Client: The target is arginine N-succinyltransferase from Gammaproteobacteria.

Target sequence: MVIRPAQHTDLQDILALAASAGTGLTTLPNDPVRIEDKIKNSVDAFSRDIVEPGPEYYFFVLEDDVTGKVVGTCALVAAVGMDEAFYTYKLSTVVNTSHDLGIYNKHKILVLCNDYTGTTEIATLYLSPDYRGGINGRLLAKSRFLFMADFPQRFADKVIAEMRGFSDEQGRSPFWESLGRRFFSMDFAKADAISGLGSNQFIAELMPQHPIYVDMLSDDARQAIGQVHPDTRPALAMLKREGFRYQNYVDIFDAGPTIEVPKDQIKTYRASRLLPIRLGKPEGDTESIMISNRRLQEFRTTVFETRIDTDELIVSTDVLDRLQVKEGDTVRAASLRNKR

Starting minibinder sequence: SLEERRKELFREFLDRAEELVNELPPDEFLKEFEELFASFFKNSEAGDKYKYFAFMVFVFVTKFKRRSNTMQASDKEFADGVRDILKVFRKTLQ

Predicted starting complex, target first:
């Protein structure tokens, strides 16, 4: 298995992979154009000398090097919110008081904001069902952290992931359902009374930051705030082990948590080592080690059972071929497993 | 009445947005929708309440377009999602 940048020649394989993701959902007329645009933008980003993060999109594929087929994808967005605003809700507390009215009220609110503008986003990971159940998902997800370690100037100091929020068995988001029935039907005069300001001044000053009062939502919507979809729990657990943390930012549709980590505090990033590569047979206690060739346009990552606690990384001929490196070349390596 | 005129303008905004999403591919829709939103937001007859609702429609449509691209959603799934957003805000007109 090899991870590498998507190329224009991958278009048909990526389309076939997208078709396997759902029944006919990817066969609509504009799907090839969207994927081709993603590939084009990625090829452009890999070809440019970049010294600070911008609107760059890095698109990667997981290739089965035996069959030559693309079986998975993932991406990095260098800085979100550069072309269009990146909206999220921040869960916060507001205290409303009026001395003249004898009012003291404390409320939980969701405040629309752009606080993650300019952060790096780990984006869309998809893996063919036929390739699930092993290490391929972790390899695909974590290879991006090796890429960041080799090209840190291309990425922001903070990295985020938007996690899919809770939905029920019918695919219904209780958070989204409650917004339409409760919050947006609220009268502006009632909002003034809740705030304790009691004037058109309240409406004018709060219009850009018009909060959602959590108490106005249904019980199931409130319980969904910051909760992931059940199918997303394994991905959340893996990212928490990498050091990602919830900081009270949630998605505007389903209230799913956005998690964040400083780039240099990502465990795989920090634990990675630069080692010269050598042919041989690893001896002793081996483990799954991710290995990257440290190239930009020819970036390649693979996995091999070997030891990382040595002065040299001992590998087979197949690893040299997958990475397109020679003995003595310096590679970046990290354990695929994060310890407790 | 003034409020009835404001509701009519907002209904027209929602109706036009729906026409655009039914007629155009997602990228062309977003370009036309941004112009529609800007025109509505600058209309002095629209009123602050409905300018806020139009702004929230713009926020949700913008984020949904980004999410649709990330999820590799079809044009039909994109249009369905935009129509669902518009439906939420049509309820403010009753």
């Amino acid at each position: 298995m090899v991870i590498r940048p998507a190329q224009h020649t991958d278009l048909q394989d990526i389309l076939a992979l997208a078709a396997s993701a759902g029944t006919g959902l990817t066969t609509l007329p504009n799907d090839p154009v969207r994927i081709e645009d993603k590939i084009k933008n990625s090829v452009d980003a890999f070809s440019r000398d970049i010294v600070e993060p911008g609107p760059e999109y890095y698109f990667f594929v997981l290739e089965d090097d035996v069959t030559g087929k693309v079986v998975g994808t993932c991406a990095l967005v260098a800085a979100v919110g550069m072309d269009e605003a990146f909206y999220t809700y921040k869960l916060s507390t507001v205290v409303n008081t009026s001395h003249d009215l004898g009012i003291y009220n404390k409320h939980k609110i969701l405040v629309l904001c752009n606080d993650y503008t300019g952060t790096t986003e780990i984006a869309t990971l998809y893996l063919s069902p036929d390739y699930r159940g092993g290490i391929n998902g972790r390899l695909l997800a974590k290879s991006r952290f090796l890429f960041m370690a080799d090209f840190p100037q291309r990425f922001a100091d903070k990295v985020i992931a938007e996690m899919r929020g809770f939905s029920d068995e019918q695919g219904r988001s209780p958070f989204w359902e409650s917004l339409g029935r409760r919050f947006f039907s609220m009268d502006f005069a009632k909002a003034d009374a809740i705030s304790g300001l009691g004037s058109n001044q309240f409406i004018a000053e709060l219009m850009p930051q018009h909060p959602i009062y959590v108490d106005m939502l249904s019980d199931d919507a409130r319980q969904a705030i910051g909760q992931v979809h059940p199918d997303t729990r394994p991905a959340l657990a893996m990212l928490k082990r990498e050091g990602f943390r919830y900081q009270n930012y949630v998605d505007i549709f389903d209230a799913g948590p956005t998690i964040e980590v400083p780039k240099d505090q990502i465990k795989t990033y920090r634990a990675s080592r630069l080692l010269p590569i050598r042919l041989g047979k690893p001896e002793g206690d081996t483990e799954s080690i991710m290995i990257s060739n440290r190239r930009l346009q020819e970036f390649r990552t693979t996995v091999f059972e070997t030891r990382i606690d040595t002065d040299e990384l001992i590998v087979s001929t197949d690893v040299l071929d997958r990475l397109q490196v020679k003995e003595g070349d310096t590679v970046r390596a990290a354990s695929l497993r994060n310890k407790r | 009445s003034l409020e009835e005129r404001r509701k009519e303008l907002f209904r027209e905004f929602l109706d036009r947005a729906e026409e655009l999403v039914n007629e155009l591919p997602p990228d062309e829709f977003l370009k036309e929708f941004e112009e529609l939103f800007a025109s509505f937001f600058k209309n002095s007859e629209a009123g602050d309440k409905y300018k806020y609702f139009a702004f929230m429609v713009f926020v949700f449509v913008t984020k949904f377009k980004r999410r649709s691209n990330t999820m590799q959603a079809s044009d039909k799934e994109f249009a369905d999602g935009v129509r669902d957003i518009l439906k939420v805000f049509r309820k403010t007109l009753q």

Consultant: Every structure and every gain, loss or tie discussed here is computed, not measured.

Client: The first candidate is R67I. Binder R67, on helix 3, forms salt bridges with target D251 and D254. What would you expect this to do to binding?

Consultant: Probably weaken it greatly. No reliable bound structure emerges. Isoleucine cannot pair with those aspartates, which likely explains the loss.

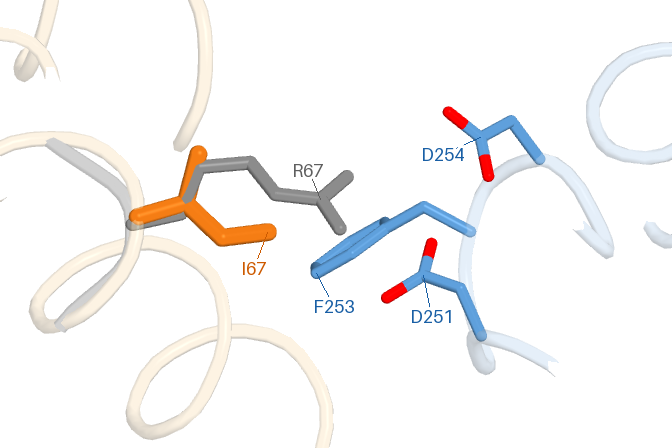
R67I overlaid on the template's pose, with the old side chain gray, the new orange, and target D251, F253 and D254 blue. Here and below, any dashes link polar atoms that lie close in one sampled model; the text follows the consensus of the predictions, so the two can differ.

Client: Binder V59 rests against target Y87 and L112. Binder K63 pairs with target E162 and D251, hydrogen-bonds to Y87's backbone and touches I252 and F253. What's the effect of V59Y/K63Y?

Consultant: Strongly negative, by prediction, with no dependable pose. Lost charge pairing or crowding by the rings could be responsible.

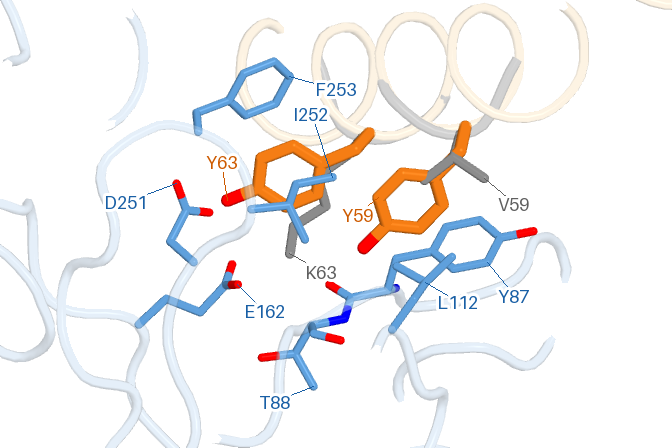
V59Y/K63Y overlaid on the template's pose, near target Y87, L112, E162 and D251.

Client: Binder loop residue P25 has no steady partner, while F64 lies against target F253. Is P25T/F64Y favourable?

Consultant: Neutral in the model, so the template stays. T25 remains uninvolved and Y64 still meets target F253, suggesting the hydroxyl is tolerated.

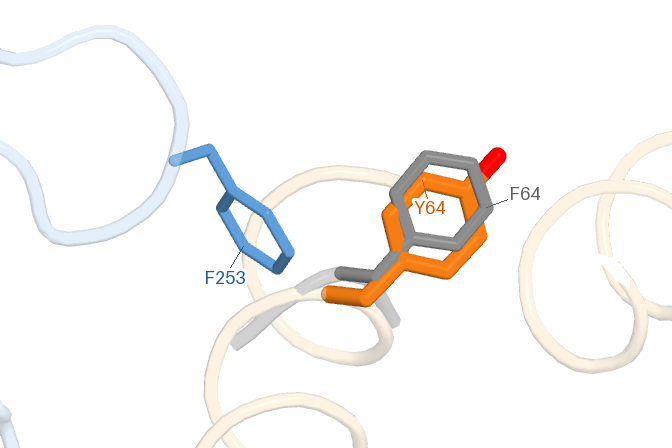
F64Y beside target F253.

Client: Y52F/R67W changes the tyrosine touching target M207 and H210, and the arginine paired with the aspartates. Is it predicted to be the better binder?

Consultant: No, predicted far worse, and its placement is uncertain. That fits a need for R67, though Y52F's share cannot be separated.

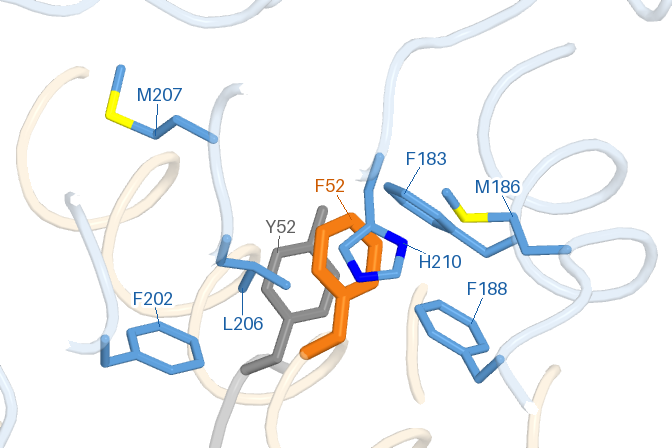
Y52F among target F183, F188, M207 and H210.

Client: Binder F89, on helix 4, contacts target F184. Does F89L weaken the interaction?

Consultant: Yes, it is predicted to weaken sharply, leaving no convincing complex. Leucine is hydrophobic too, so the ring's size or shape probably matters.

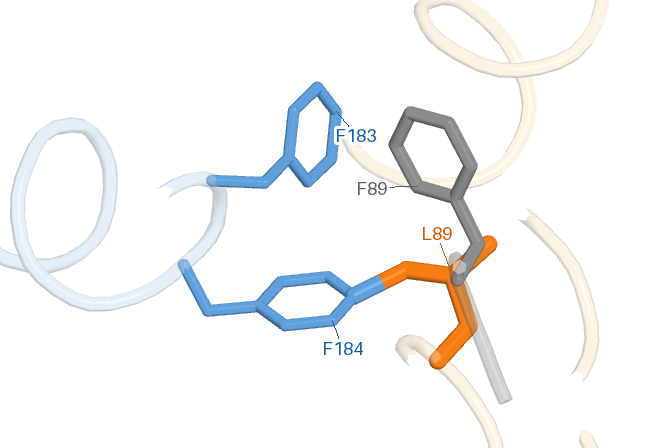
F89L beside target F183 and F184.

Client: Binder D48 grazes target M207, and binder K76 has no lasting contact. What would you expect from D48K/K76E?

Consultant: Probably nothing. Neither new residue holds the target steadily, which may be why. Binder K91 approaches the like-charged target R181 without evident net cost.

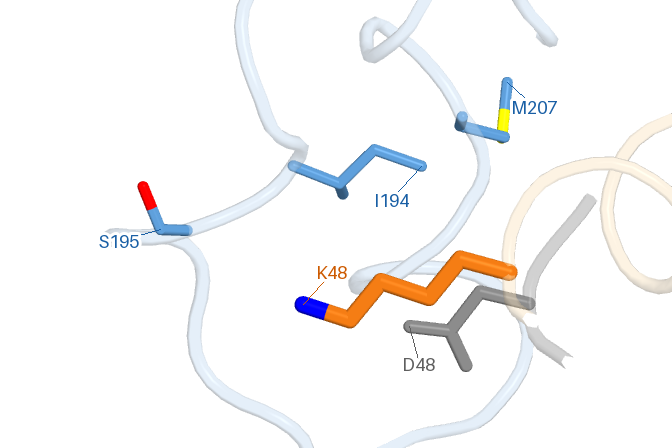
D48K near target I194, S195 and M207.

Client: Binder S74 sits in a loop without a regular partner. What's the effect of S74D?

Consultant: Neutral, as modelled. The aspartate finds no partner either, so its charge presumably matters little.

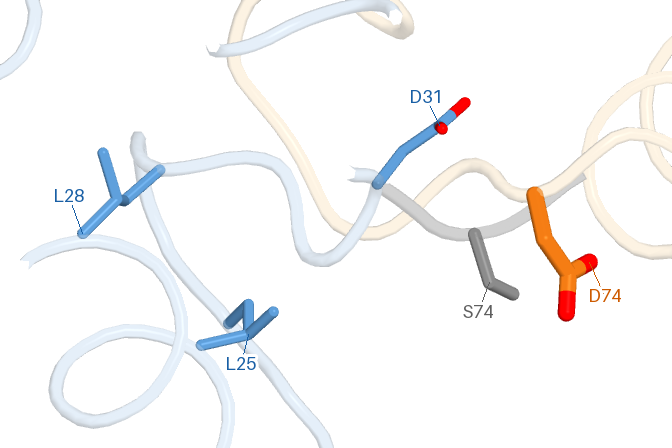
S74D near target L25, L28 and D31.

Client: Binder F60 nestles among target W176, F184, I252 and F253, while binder E77 makes no stable contact. Is F60D/E77V favourable?

Consultant: No, predicted highly unfavourable, with no trustworthy pose. Burying a charge in that hydrophobic pocket is the likely problem, although E77V comes with it.

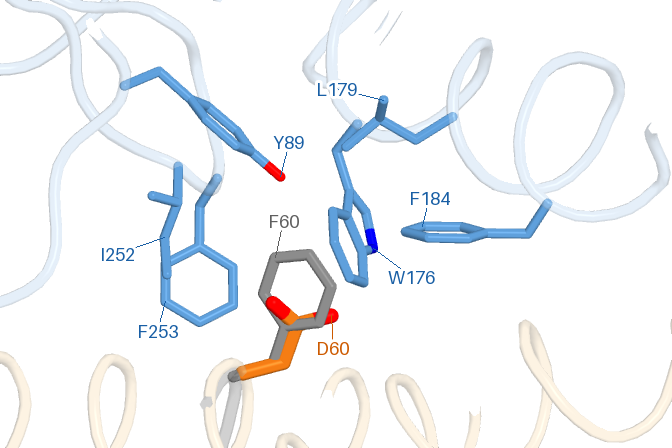
F60D overlaid on the template's pose, among target W176, F184, I252 and F253.

Client: Binder K49 leans on target F188, and binder F55 on target L112. Is K49M/F55L predicted to bind better?

Consultant: No, predicted worse. M49 keeps its partner, but L55 loses steady contact and binder Y52 leaves target M207. Thinner packing may explain it.

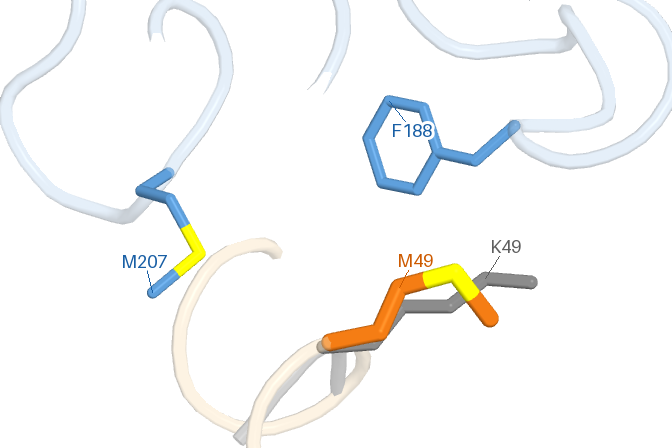
K49M near target F188 and M207.

Client: Binder M56 touches target L112 and F184. Binder R66 lies on target F86 and pairs with E121 and E162. Does M56L/R66M weaken the interaction?

Consultant: Yes, severely in the prediction, which settles on no reliable arrangement. Losing the salt bridges is a plausible cause, but branched L56 might also fit poorly.

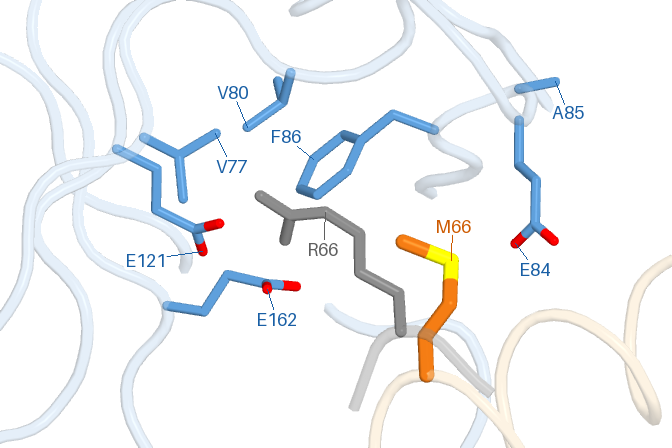
R66M near target F86, E121 and E162.

Client: What would you expect from Y52T alone, removing the ring that meets target M207 and H210?

Consultant: Probably weaker binding. T52 touches target F188 instead, while binder F55 and Q72 reach target P208 and T27. These contacts apparently cannot make up for the ring.

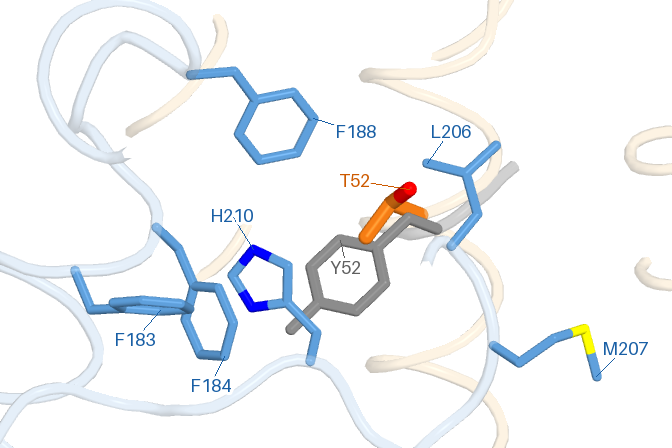
Y52T among target F188, M207 and H210.

Client: F60I/T70E changes the pocket phenylalanine and a threonine that just brushes target K38. What's the effect?

Consultant: Very negative by prediction, with no credible pose. Isoleucine may fill the pocket poorly, though T70E could contribute.

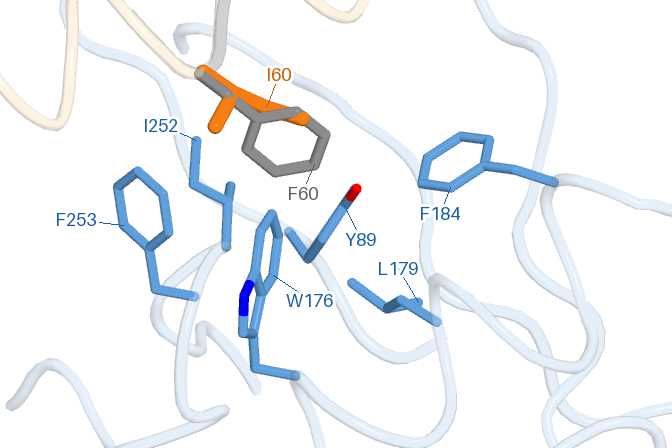
F60I overlaid on the template's pose, among target W176, F184, I252 and F253.

Client: Binder E34, on helix 2, has no consistent partner, and binder S68 only skims target R34. Is E34K/S68W favourable?

Consultant: Yes, predicted favourable, and it becomes the template. Binder K34 forms a salt bridge with target E84. W68 lies against target R34, and both W68 and binder M71 make backbone hydrogen bonds to it. Either replacement could supply the gain.

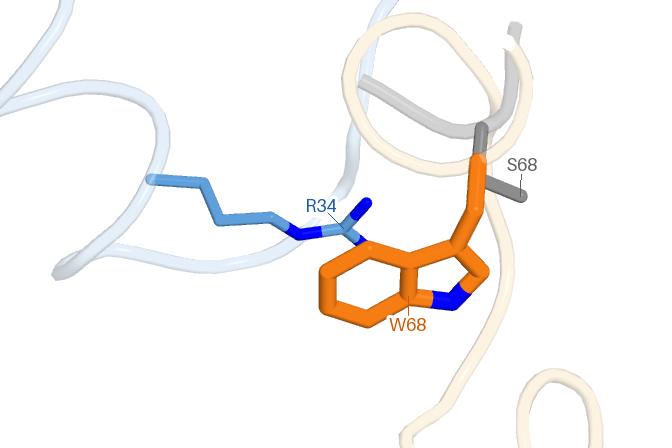
S68W beside target R34.

Client: Binder F60 occupies its hydrophobic pocket, and loop residue A73 makes a backbone hydrogen bond to target R34. Is F60W/A73L predicted to beat the new template?

Consultant: No, predicted worse. W60 trades target F184 for L179 and F183, and L73 keeps the backbone bond. Binder R67 and N69 gain polar contacts, while M71 and Q72 lose some. Tryptophan may be too bulky, but neither replacement is isolated.

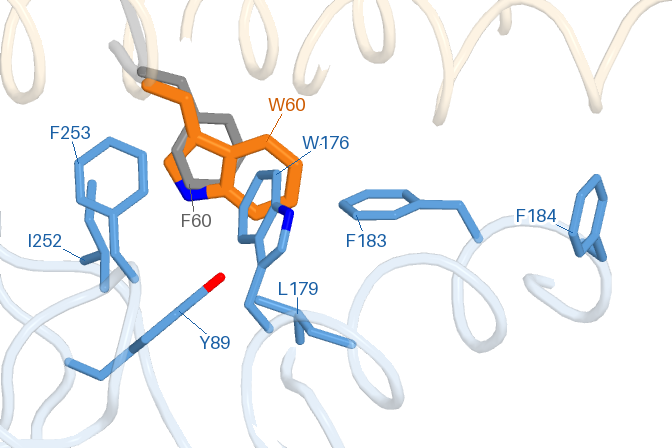
F60W among target W176, L179, F183, F184 and F253.

Client: Does A73I alone, at that position bonded to target R34, weaken the interaction?

Consultant: No, it is predicted to tighten, and this becomes the template. The backbone bond persists and the binder shifts. Its T62, R66 and N69 gain contacts with target Y87, V80 and K38, respectively, while its M71 and Q72 lose contacts. The benefit may come indirectly, from a branched residue reshaping the loop.

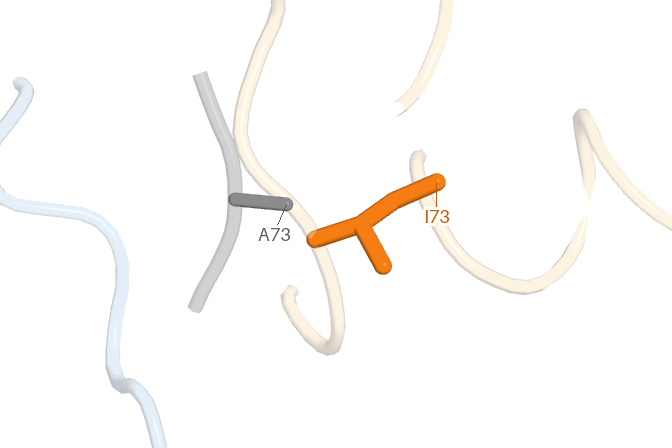
A73I, with the previous binder overlaid on the new pose.

Client: Binder D48 now lightly touches target I194, S195 and L197, and binder F64 still meets target F253. What would you expect from D48A/F64L?

Consultant: Probably stronger binding, so both replacements are kept. A48 grazes target A191, D192 and S195, and L64 retains target F253. Removing a negative charge near D192 might help, but the contacts offer no clear explanation.

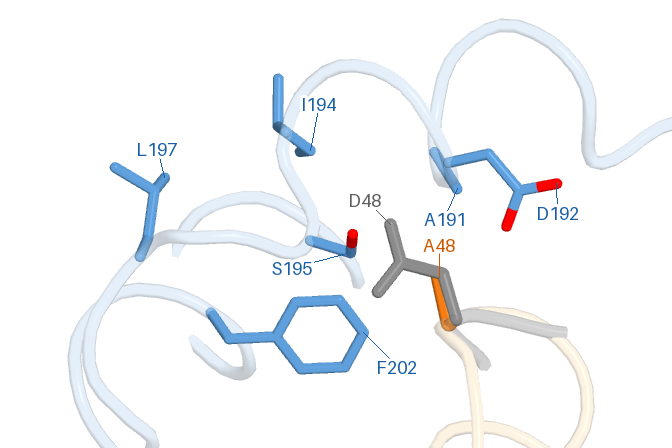
D48A near target A191, D192, I194, S195 and L197.

Client: Which candidate is best overall?

Consultant: The one carrying E34K/D48A/F64L/S68W/A73I, predicted to bind far better than the start, with a confidently modelled interface.

Its sequence: SLEERRKELFREFLDRAEELVNELPPDEFLKEFKELFASFFKNSEAGAKYKYFAFMVFVFVTKLKRRWNTMQISDKEFADGVRDILKVFRKTLQ

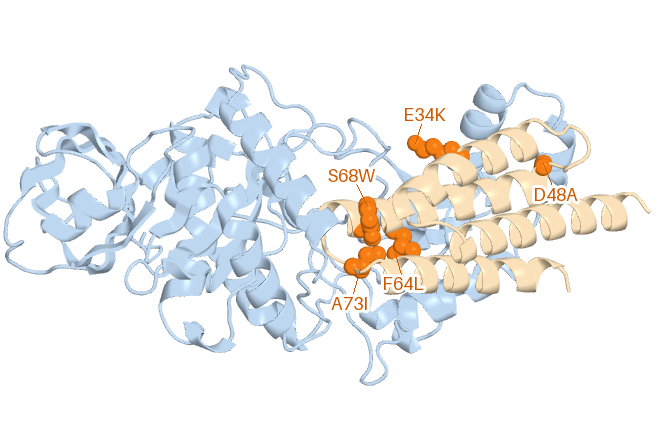
The final complex, with the target pale blue, the binder pale orange and side chains differing from the start as orange spheres.

Client: What does this target want from a binder?

Consultant: The predictions favour a helix 3 combining positive charge with hydrophobic packing. Binder K63, R66 and R67 meet the target's acidic E121, E162 and D251. Binder F60 fills the pocket around target W176 and F253, supported by binder Y52, F55, M56 and V59, while helix 4 prefers phenylalanine to leucine at 89. Position 64 needs no ring.

Around that core, they favour isoleucine at binder position 73 and, as pairs, K34 with W68 and A48 with L64. They argue against removing R67's charge or shrinking Y52 or F89. Candidates replacing binder F55, F60, K63 or R66 also fare worse, though that evidence comes only from paired replacements.